Interviewer: The target is an Mth938 domain-containing protein from Hippocampus comes: MSSPEIVSLSWGRMAVKGAPSPYKDCKVWPGGSRAWDWRETGTEHRPGVQVADVQEVLDKGVDLLLIGRGMNMALQVPPSTVERVTATGVQVRVLQTEAAVAEYNRLARGGANVGGVFHSTC

The starting binder is a nanobody: QVQLQESGGGLVQPGGSLRLSCAASGFTFRDYRMRWYRQAPGEEREFVAFIDESSSTINYADSVKGRFTISRDNGKNTLYLQMNSLKPEDTAVYFCVAVDERFRSSWGQGTQVTVSS

Co-folded model of the target and the binder:
């Protein structure tokens, strides 16, 4: 199964190929996508992304995880979260969300087993 | 060309054990990260286990931790999955997957595991 391309990104709106409607924040993995709803995990901009926010993507068996930390980089990504993920054998790249989407799409077009979580507002 | 052939699947009672093997050829096996995936009927493929090139990093899906063990023998170009304390929920086709340096995946044909009384 292939990682779906993110076909558009603007403030508060992300469209993923194969998804029936756009997302505000999203999770993507080989073969699928869904909304990233911070209420499921209790995530806030500070202290930031928790392992629980990315576990669903990790459970799909990705080799590389992209984290888009916001258009203005307001979403924190604690070093402890990154360490927990990399200890599982998954590489992590944390970027501003426009850059993260560009890198994700480049990898996906190249056939990489890549997933991500992307925050499209602040 | 990457070739992966799984074997060792079958019918087993709950609580039983199976050992899956994946014979690899057509590539330098010791340089590849390896995974097991599974797929139950009507469901999406699910990650099961990961092992890196040197067996120094190993990871499992939460649903199989403590029951399954991934291992590899780079001298025999073979990946293994030891499955203990099997449950009906483990019933699926199990796939061996090889991952190259560009993070691209190559898949085996799969082997059926059925856990039923």
């Amino acid at each position: 199964m292939s990682s779906p391309e993110i076909v558009s990104l603007s403030w508060g709106r992300m469209a993923v190929k194969g998804a029936p409607s756009p997302y505000k924040d999203c999770k993507v993995w080989p073969g699928g996508s869904r909304a990233w709803d911070w209420r499921e995990t209790g995530t806030e901009h500070r202290p930031g992304v928790q392992v629980a926010d990315v576990q669903e993507v990790l459970d799909k068996g990705v080799d590389l995880l992209l984290i888009g930390r916001g258009m203005n980089m307001a979403l924190q990504v604690p070093p402890s979260t990154v360490e927990r993920v990399t200890a599982t054998g998954v590489q992590v790249r944390v970027l501003q969300t426009e850059a993260a989407v560009a890198e994700y799409n480049r990898l996906a077009r190249g056939g990489a087993n890549v997933g991500g979580v992307f925050h499209s507002t602040c | 060309q990457v070739q992966l052939q799984e074997s060792g699947g079958g019918l087993v009672q709950p609580g039983g054990s199976l050992r899956l093997s994946c014979a690899a050829s057509g590539f330098t096996f010791r340089d590849y990260r390896m995974r097991w995936y599974r797929q139950a009927p009507g469901e999406e493929r699910e990650f099961v286990a990961f092992i890196d090139e040197s067996s120094s990093t190993i990871n499992y899906a939460d649903s199989v931790k403590g029951r399954f063990t991934i291992s590899r023998d780079n001298g025999k170009n073979t990946l293994y999955l030891q499955m203990n304390s099997l449950k009906p929920e483990d019933t699926a086709v199990y796939f061996c997957v090889a991952v190259d340096e560009r993070f691209r995946s190559s898949w085996g044909q799969g082997t059926q595991v059925t856990v039923s009384s």

With each chain numbered sequentially, where is the site?

Designer: It covers three main stretches of the target: Asp59 to Leu64, Ala87 to Arg93, and Leu107 to Asn113. Each includes a loop beside a helix or strand. Nothing here is measured in a lab; structures and outcomes alike are computed. The starting nanobody has no reliable placement on the target.

Interviewer: The first trial changes the binder to isoleucine in place of Thr57, glutamate in place of Arg102 and tyrosine in place of Phe103. Does that leave binding intact?

Designer: Yes, and it improves predicted binding, making this the best design so far. In CDR3, Tyr103 rests against the target's Asp63, Leu64, Gln91 and Ala112, hydrogen-bonds to Gln91, and pairs its backbone with that of Asn113. Glu102 forms a salt bridge with the target's Arg106, while Ile57, in CDR2, grazes Ala87 and Gly89. The changes arrive together, so none can take sole credit.

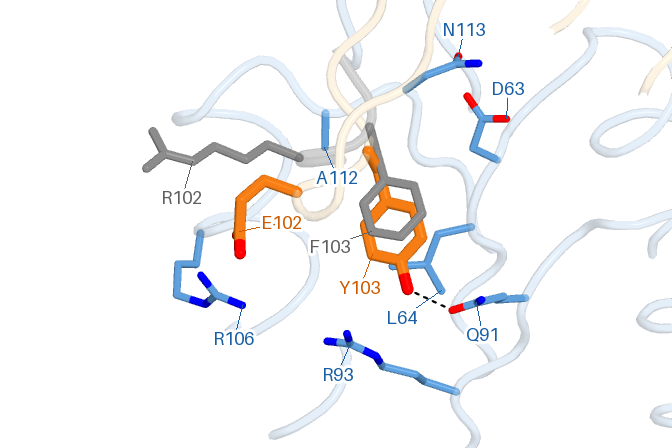
Tyrosine in place of Phe103 and glutamate in place of Arg102, with old side chains gray, new ones orange, and target residues including Gln91 and Arg106 blue. Each close-up shows one of several predicted models, with close polar atoms joined by dashes; the description keeps to bonds found in a majority of the models.

Interviewer: Building on that, does glycine in place of Tyr103 tend to improve or spoil binding?

Designer: It spoils predicted binding badly, leaving no dependable pose. Glycine gives up the ring that spans four target residues, and its flexibility may also loosen the backbone pairing with Asn113.

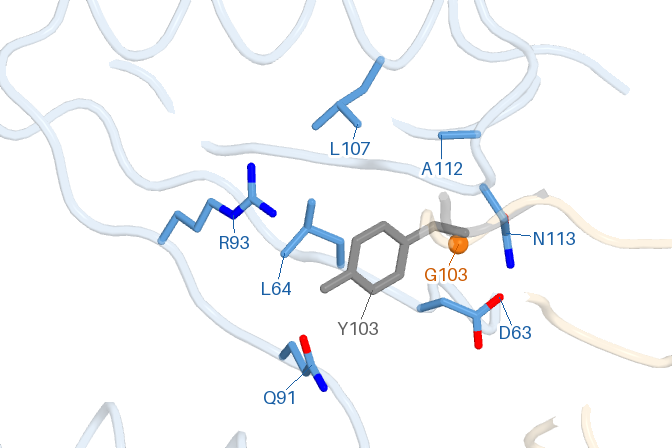
Glycine in place of Tyr103, overlaid on the earlier pose near the target's Leu64, Gln91 and Asn113.

Interviewer: How does serine in place of Arg35 alter the interaction?

Designer: The modelled interaction is greatly diminished. Arg35, in the binder's CDR1, makes a salt bridge with the target's Asp63 and a hydrogen bond to the Val62 backbone. Serine is short and uncharged, which probably explains why the binder no longer settles.

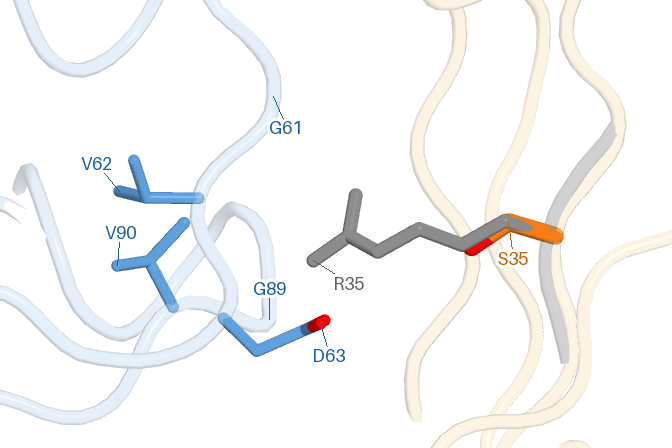
Serine in place of Arg35, overlaid on the earlier pose near the target's Val62 and Asp63.

Interviewer: Which way does binding move with isoleucine in place of Phe50, leucine in place of Ile57 and histidine in place of Asn59?

Designer: Steeply downward in the prediction, with no clear pose. All three sit in CDR2, where Phe50 lies against the target's Gly89, Ile57 brushes Ala87 and Gly89, and Asn59 meets Thr88. A flat ring can suit the exposed backbone of a glycine, but the loss can't be pinned on one change.

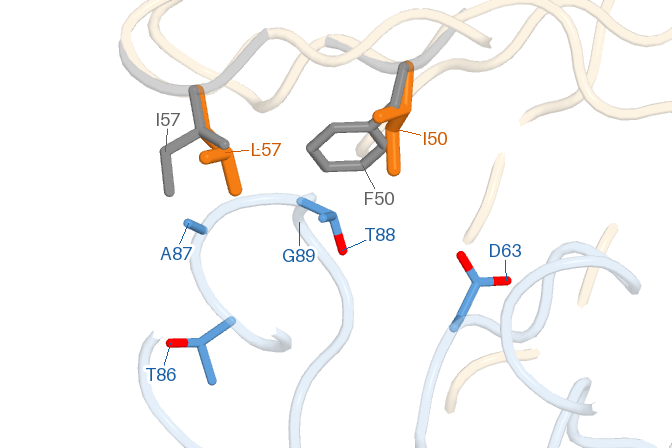
Isoleucine in place of Phe50 and leucine in place of Ile57, overlaid on the earlier pose near the target's Ala87, Thr88 and Gly89.

Interviewer: Does glutamate in place of Val99 improve binding?

Designer: No, predicted binding is far worse, and the pose becomes uncertain. Val99, in CDR3, sits against the target's Asp63. Glutamate would bring a longer, negatively charged side chain up to that carboxylate, so repulsion is a likely cause.

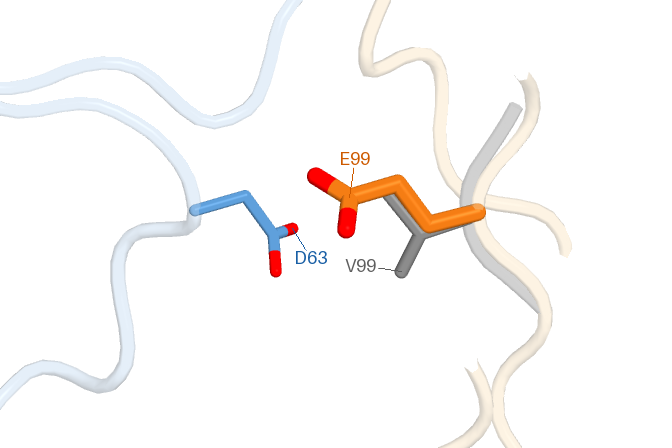
Glutamate in place of Val99, overlaid on the earlier pose beside the target's Asp63.

Interviewer: Take isoleucine in place of Phe50, phenylalanine in place of Asn59 and glutamate in place of Tyr103. Is binding affected?

Designer: It seems to be: computed binding weakens sharply, with no settled placement. The binder loses the rings lying on the target's Gly89 and Leu64, adds bulk by Thr88, and brings an acid near Asp63. Any of these could contribute.

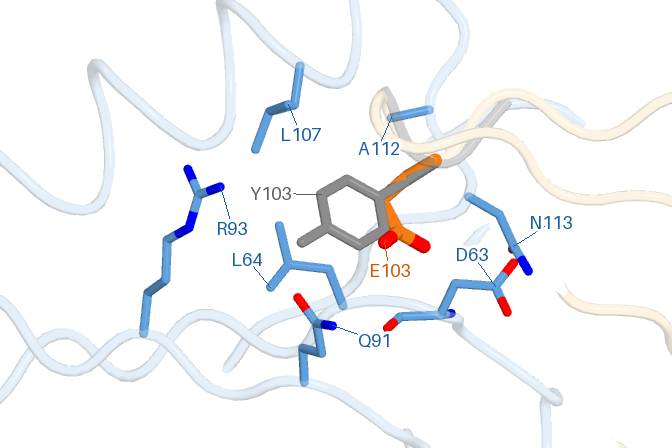
Glutamate in place of Tyr103, overlaid on the earlier pose near the target's Asp63, Leu64 and Gln91.

Interviewer: Does lysine in place of Asn59, by itself, leave binding intact?

Designer: No, it severely impairs predicted binding and leaves the pose in doubt. Asn59 fits against the target's Thr88. A compact, neutral side chain may suit that spot better than a long, charged one, though this lone contact hardly explains so large a drop.

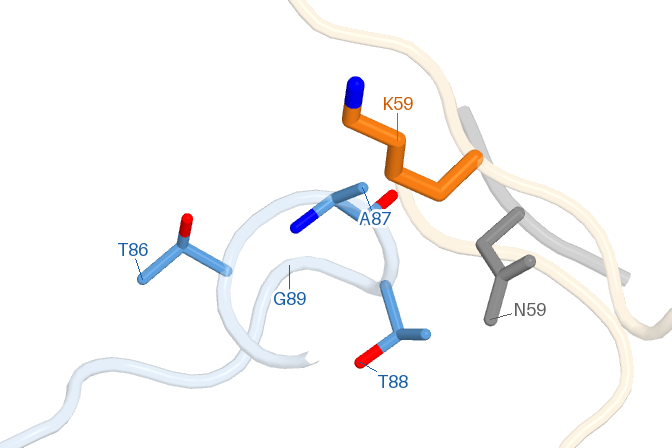
Lysine in place of Asn59, near the target's Ala87, Thr88 and Gly89.

Interviewer: Does proline in place of Tyr103 help or hurt?

Designer: It is predicted to hurt a great deal, and no reliable pose remains. Proline lacks tyrosine's reach toward the target's Leu64 and Gln91. It also restricts the backbone and has no amide hydrogen, which could disrupt the pairing with Asn113.

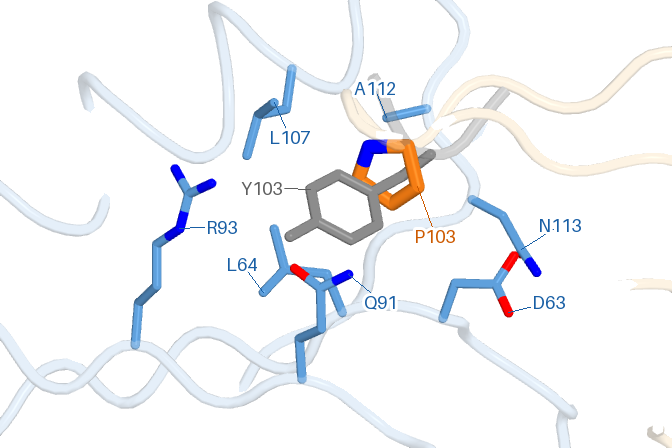
Proline in place of Tyr103, near the target's Leu64, Gln91 and Asn113.

Interviewer: What does glycine in place of Arg35 do to the interaction?

Designer: The computed interaction is much diminished, and the binder finds no definite position. As with serine, nothing is left to reach the target's Asp63 or the Val62 backbone.

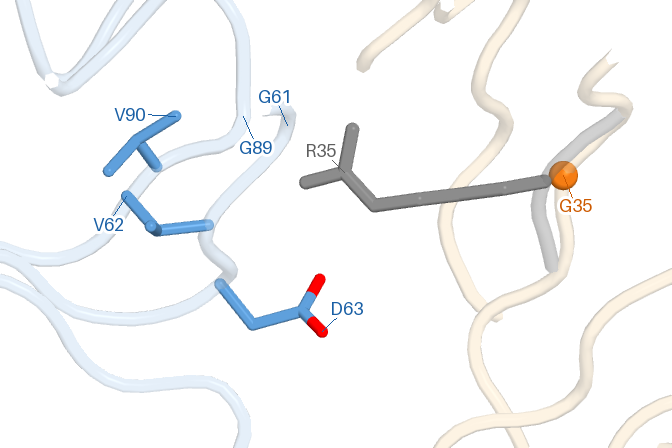
Glycine in place of Arg35, overlaid on the earlier pose near the target's Val62 and Asp63.

Interviewer: And the direction for isoleucine in place of Tyr103?

Designer: Downward: predicted binding deteriorates, though less than with glycine or proline. The pose is again uncertain. Isoleucine's hydrophobic bulk may partly stand in for the ring beside the target's Leu64, but its side chain can't hydrogen-bond to Gln91.

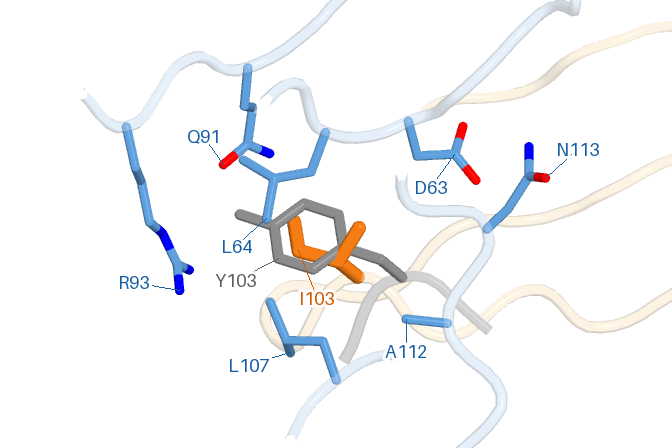
Isoleucine in place of Tyr103, near the target's Leu64, Gln91 and Ala112.

Interviewer: Does tyrosine in place of Arg104 improve binding?

Designer: No, it makes modelled binding much worse, without a trustworthy pose. Arg104, in CDR3, lies along the target's Gly110 and Gly111. A flexible side chain may follow that turn better than a rigid ring, but the contacts don't settle the reason.

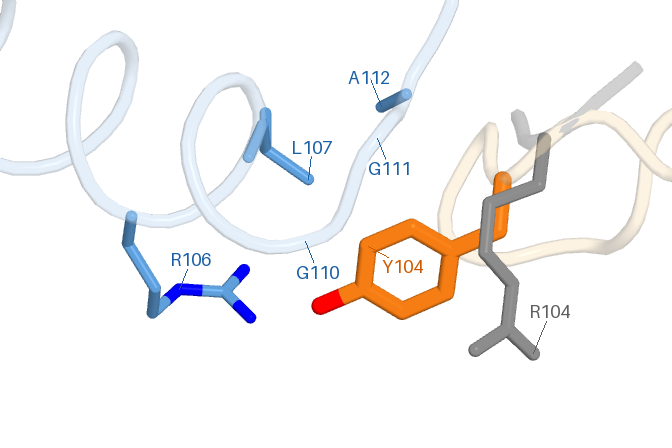
Tyrosine in place of Arg104, near the target's Gly110 and Gly111.

Interviewer: Does histidine in place of Arg35 affect binding?

Designer: It appears to: predicted binding falls steeply and the placement becomes unclear. Histidine can donate hydrogen bonds, but it is shorter and mostly neutral, so it probably can't replace the salt bridge to the target's Asp63.

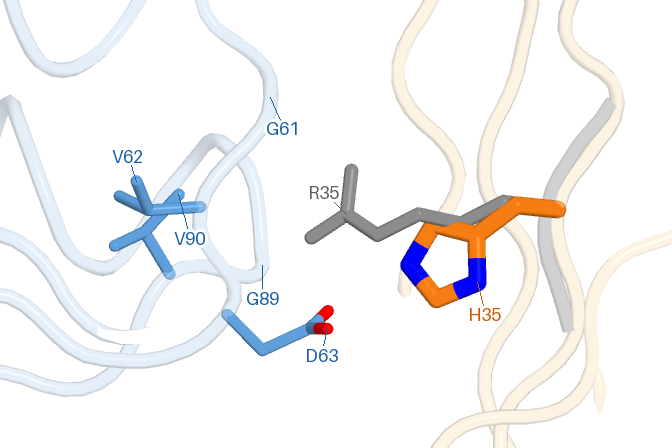
Histidine in place of Arg35, overlaid on the earlier pose near the target's Val62 and Asp63.

Interviewer: Does methionine in place of Arg35 leave binding intact?

Designer: No, expected binding is badly impaired, with no firm pose. Methionine offers much of arginine's length without its charge or hydrogen-bond donors. That suggests the target's Asp63 and Val62 need the guanidinium group, and filling the space isn't enough.

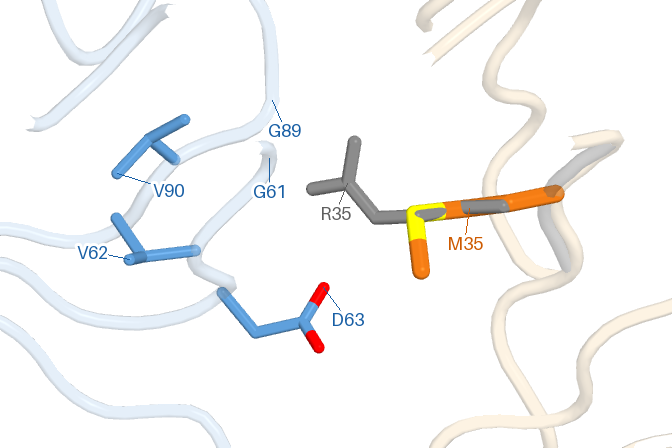
Methionine in place of Arg35, overlaid on the earlier pose near the target's Val62 and Asp63.

Interviewer: Does threonine in place of Ile58 tend to improve or spoil binding?

Designer: It improves predicted binding and becomes the best design so far. Neither residue at this CDR2 position steadily touches the target, so direct contacts don't explain the gain. The effect may be indirect: in this design, the binder's Ile57 rests on the target's Thr88, and Arg35 also hydrogen-bonds to the Gly61 backbone.

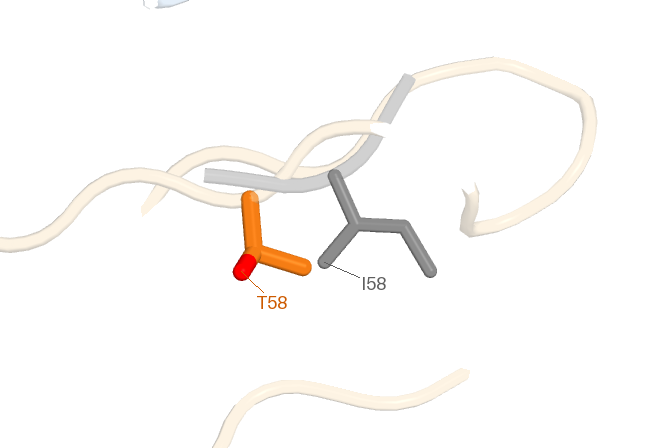
Threonine in place of Ile58, with no target residue close enough to be drawn.

Interviewer: From there, how do glutamate in place of Arg35, valine in place of Ile57 and glycine in place of Tyr103 alter the interaction?

Designer: The predicted interaction is heavily diminished, leaving no credible pose. Glutamate reverses the charge facing the target's Asp63, valine trims the side chain on Thr88, and glycine removes the ring. That glycine is very damaging alone in the earlier trial, so this says little about valine.

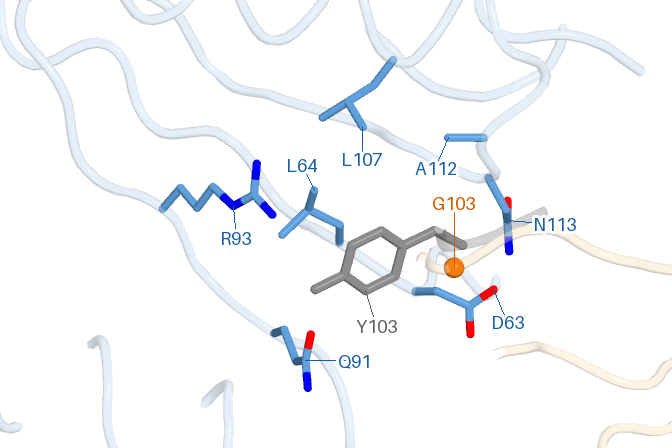
Glycine in place of Tyr103, overlaid on the earlier pose near the target's Asp63, Leu64 and Gln91.

Interviewer: Which way does binding go with threonine in place of Val99?

Designer: Upward: predicted binding improves, and the change is kept. Threonine has nearly valine's shape, so it still sits against the target's Asp63, and its hydroxyl adds a hydrogen bond to it. Set beside the glutamate result, this suggests the position suits a small, neutral donor.

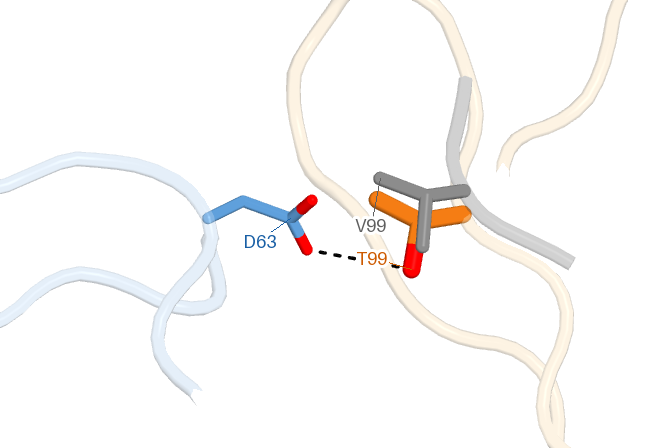
Threonine in place of Val99, beside the target's Asp63.

Interviewer: Which design is best overall?

Designer: That one, carrying Ile57, Thr58, Thr99, Glu102 and Tyr103. It is predicted to bind far better than the start, although confidence in its interface is only moderate. Its sequence is: QVQLQESGGGLVQPGGSLRLSCAASGFTFRDYRMRWYRQAPGEEREFVAFIDESSSITNYADSVKGRFTISRDNGKNTLYLQMNSLKPEDTAVYFCVATDEEYRSSWGQGTQVTVSS

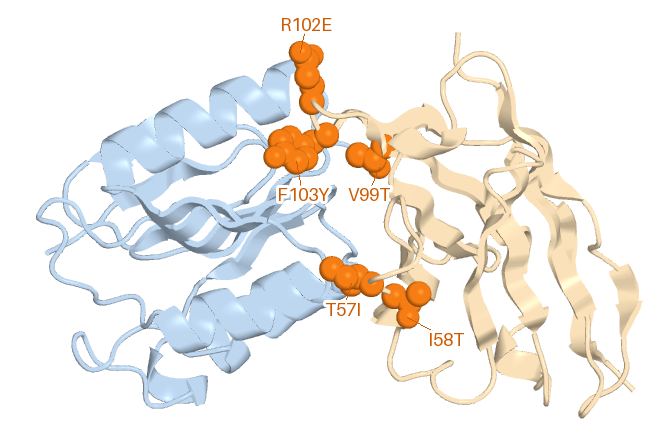
The final complex, with the target pale blue, the binder pale orange, and side chains that differ from the start as orange spheres.

Interviewer: What does this target want from a binder?

Designer: The predictions favor surrounding the target's Asp63 with positive charge and hydrogen-bond donors: the binder's Arg33 and Arg35 form salt bridges, and Thr99 adds a hydroxyl. They also favor donors for exposed target backbone, with Arg33 reaching Gly89, Arg35 reaching Gly61 and Val62, and framework Tyr37 reaching Lys60 and Gly61.

Tyrosine is the favored residue at binder position 103, covering Leu64 and Ala112 while bonding to Gln91 and Asn113. Framework Phe47 lies over the target's Lys60 and Gly61, and Phe50, Ile57 and Asn59 cover Thr88 and Gly89. Arg33, Tyr37 and Phe47 are never varied, so their roles rest on the modelled structure alone, and Glu102's early salt bridge isn't among the final contacts.

On the binder, the predictions argue against acids near the target's Asp63, replacing Arg35 or Tyr103, lysine at position 59 and tyrosine at position 104.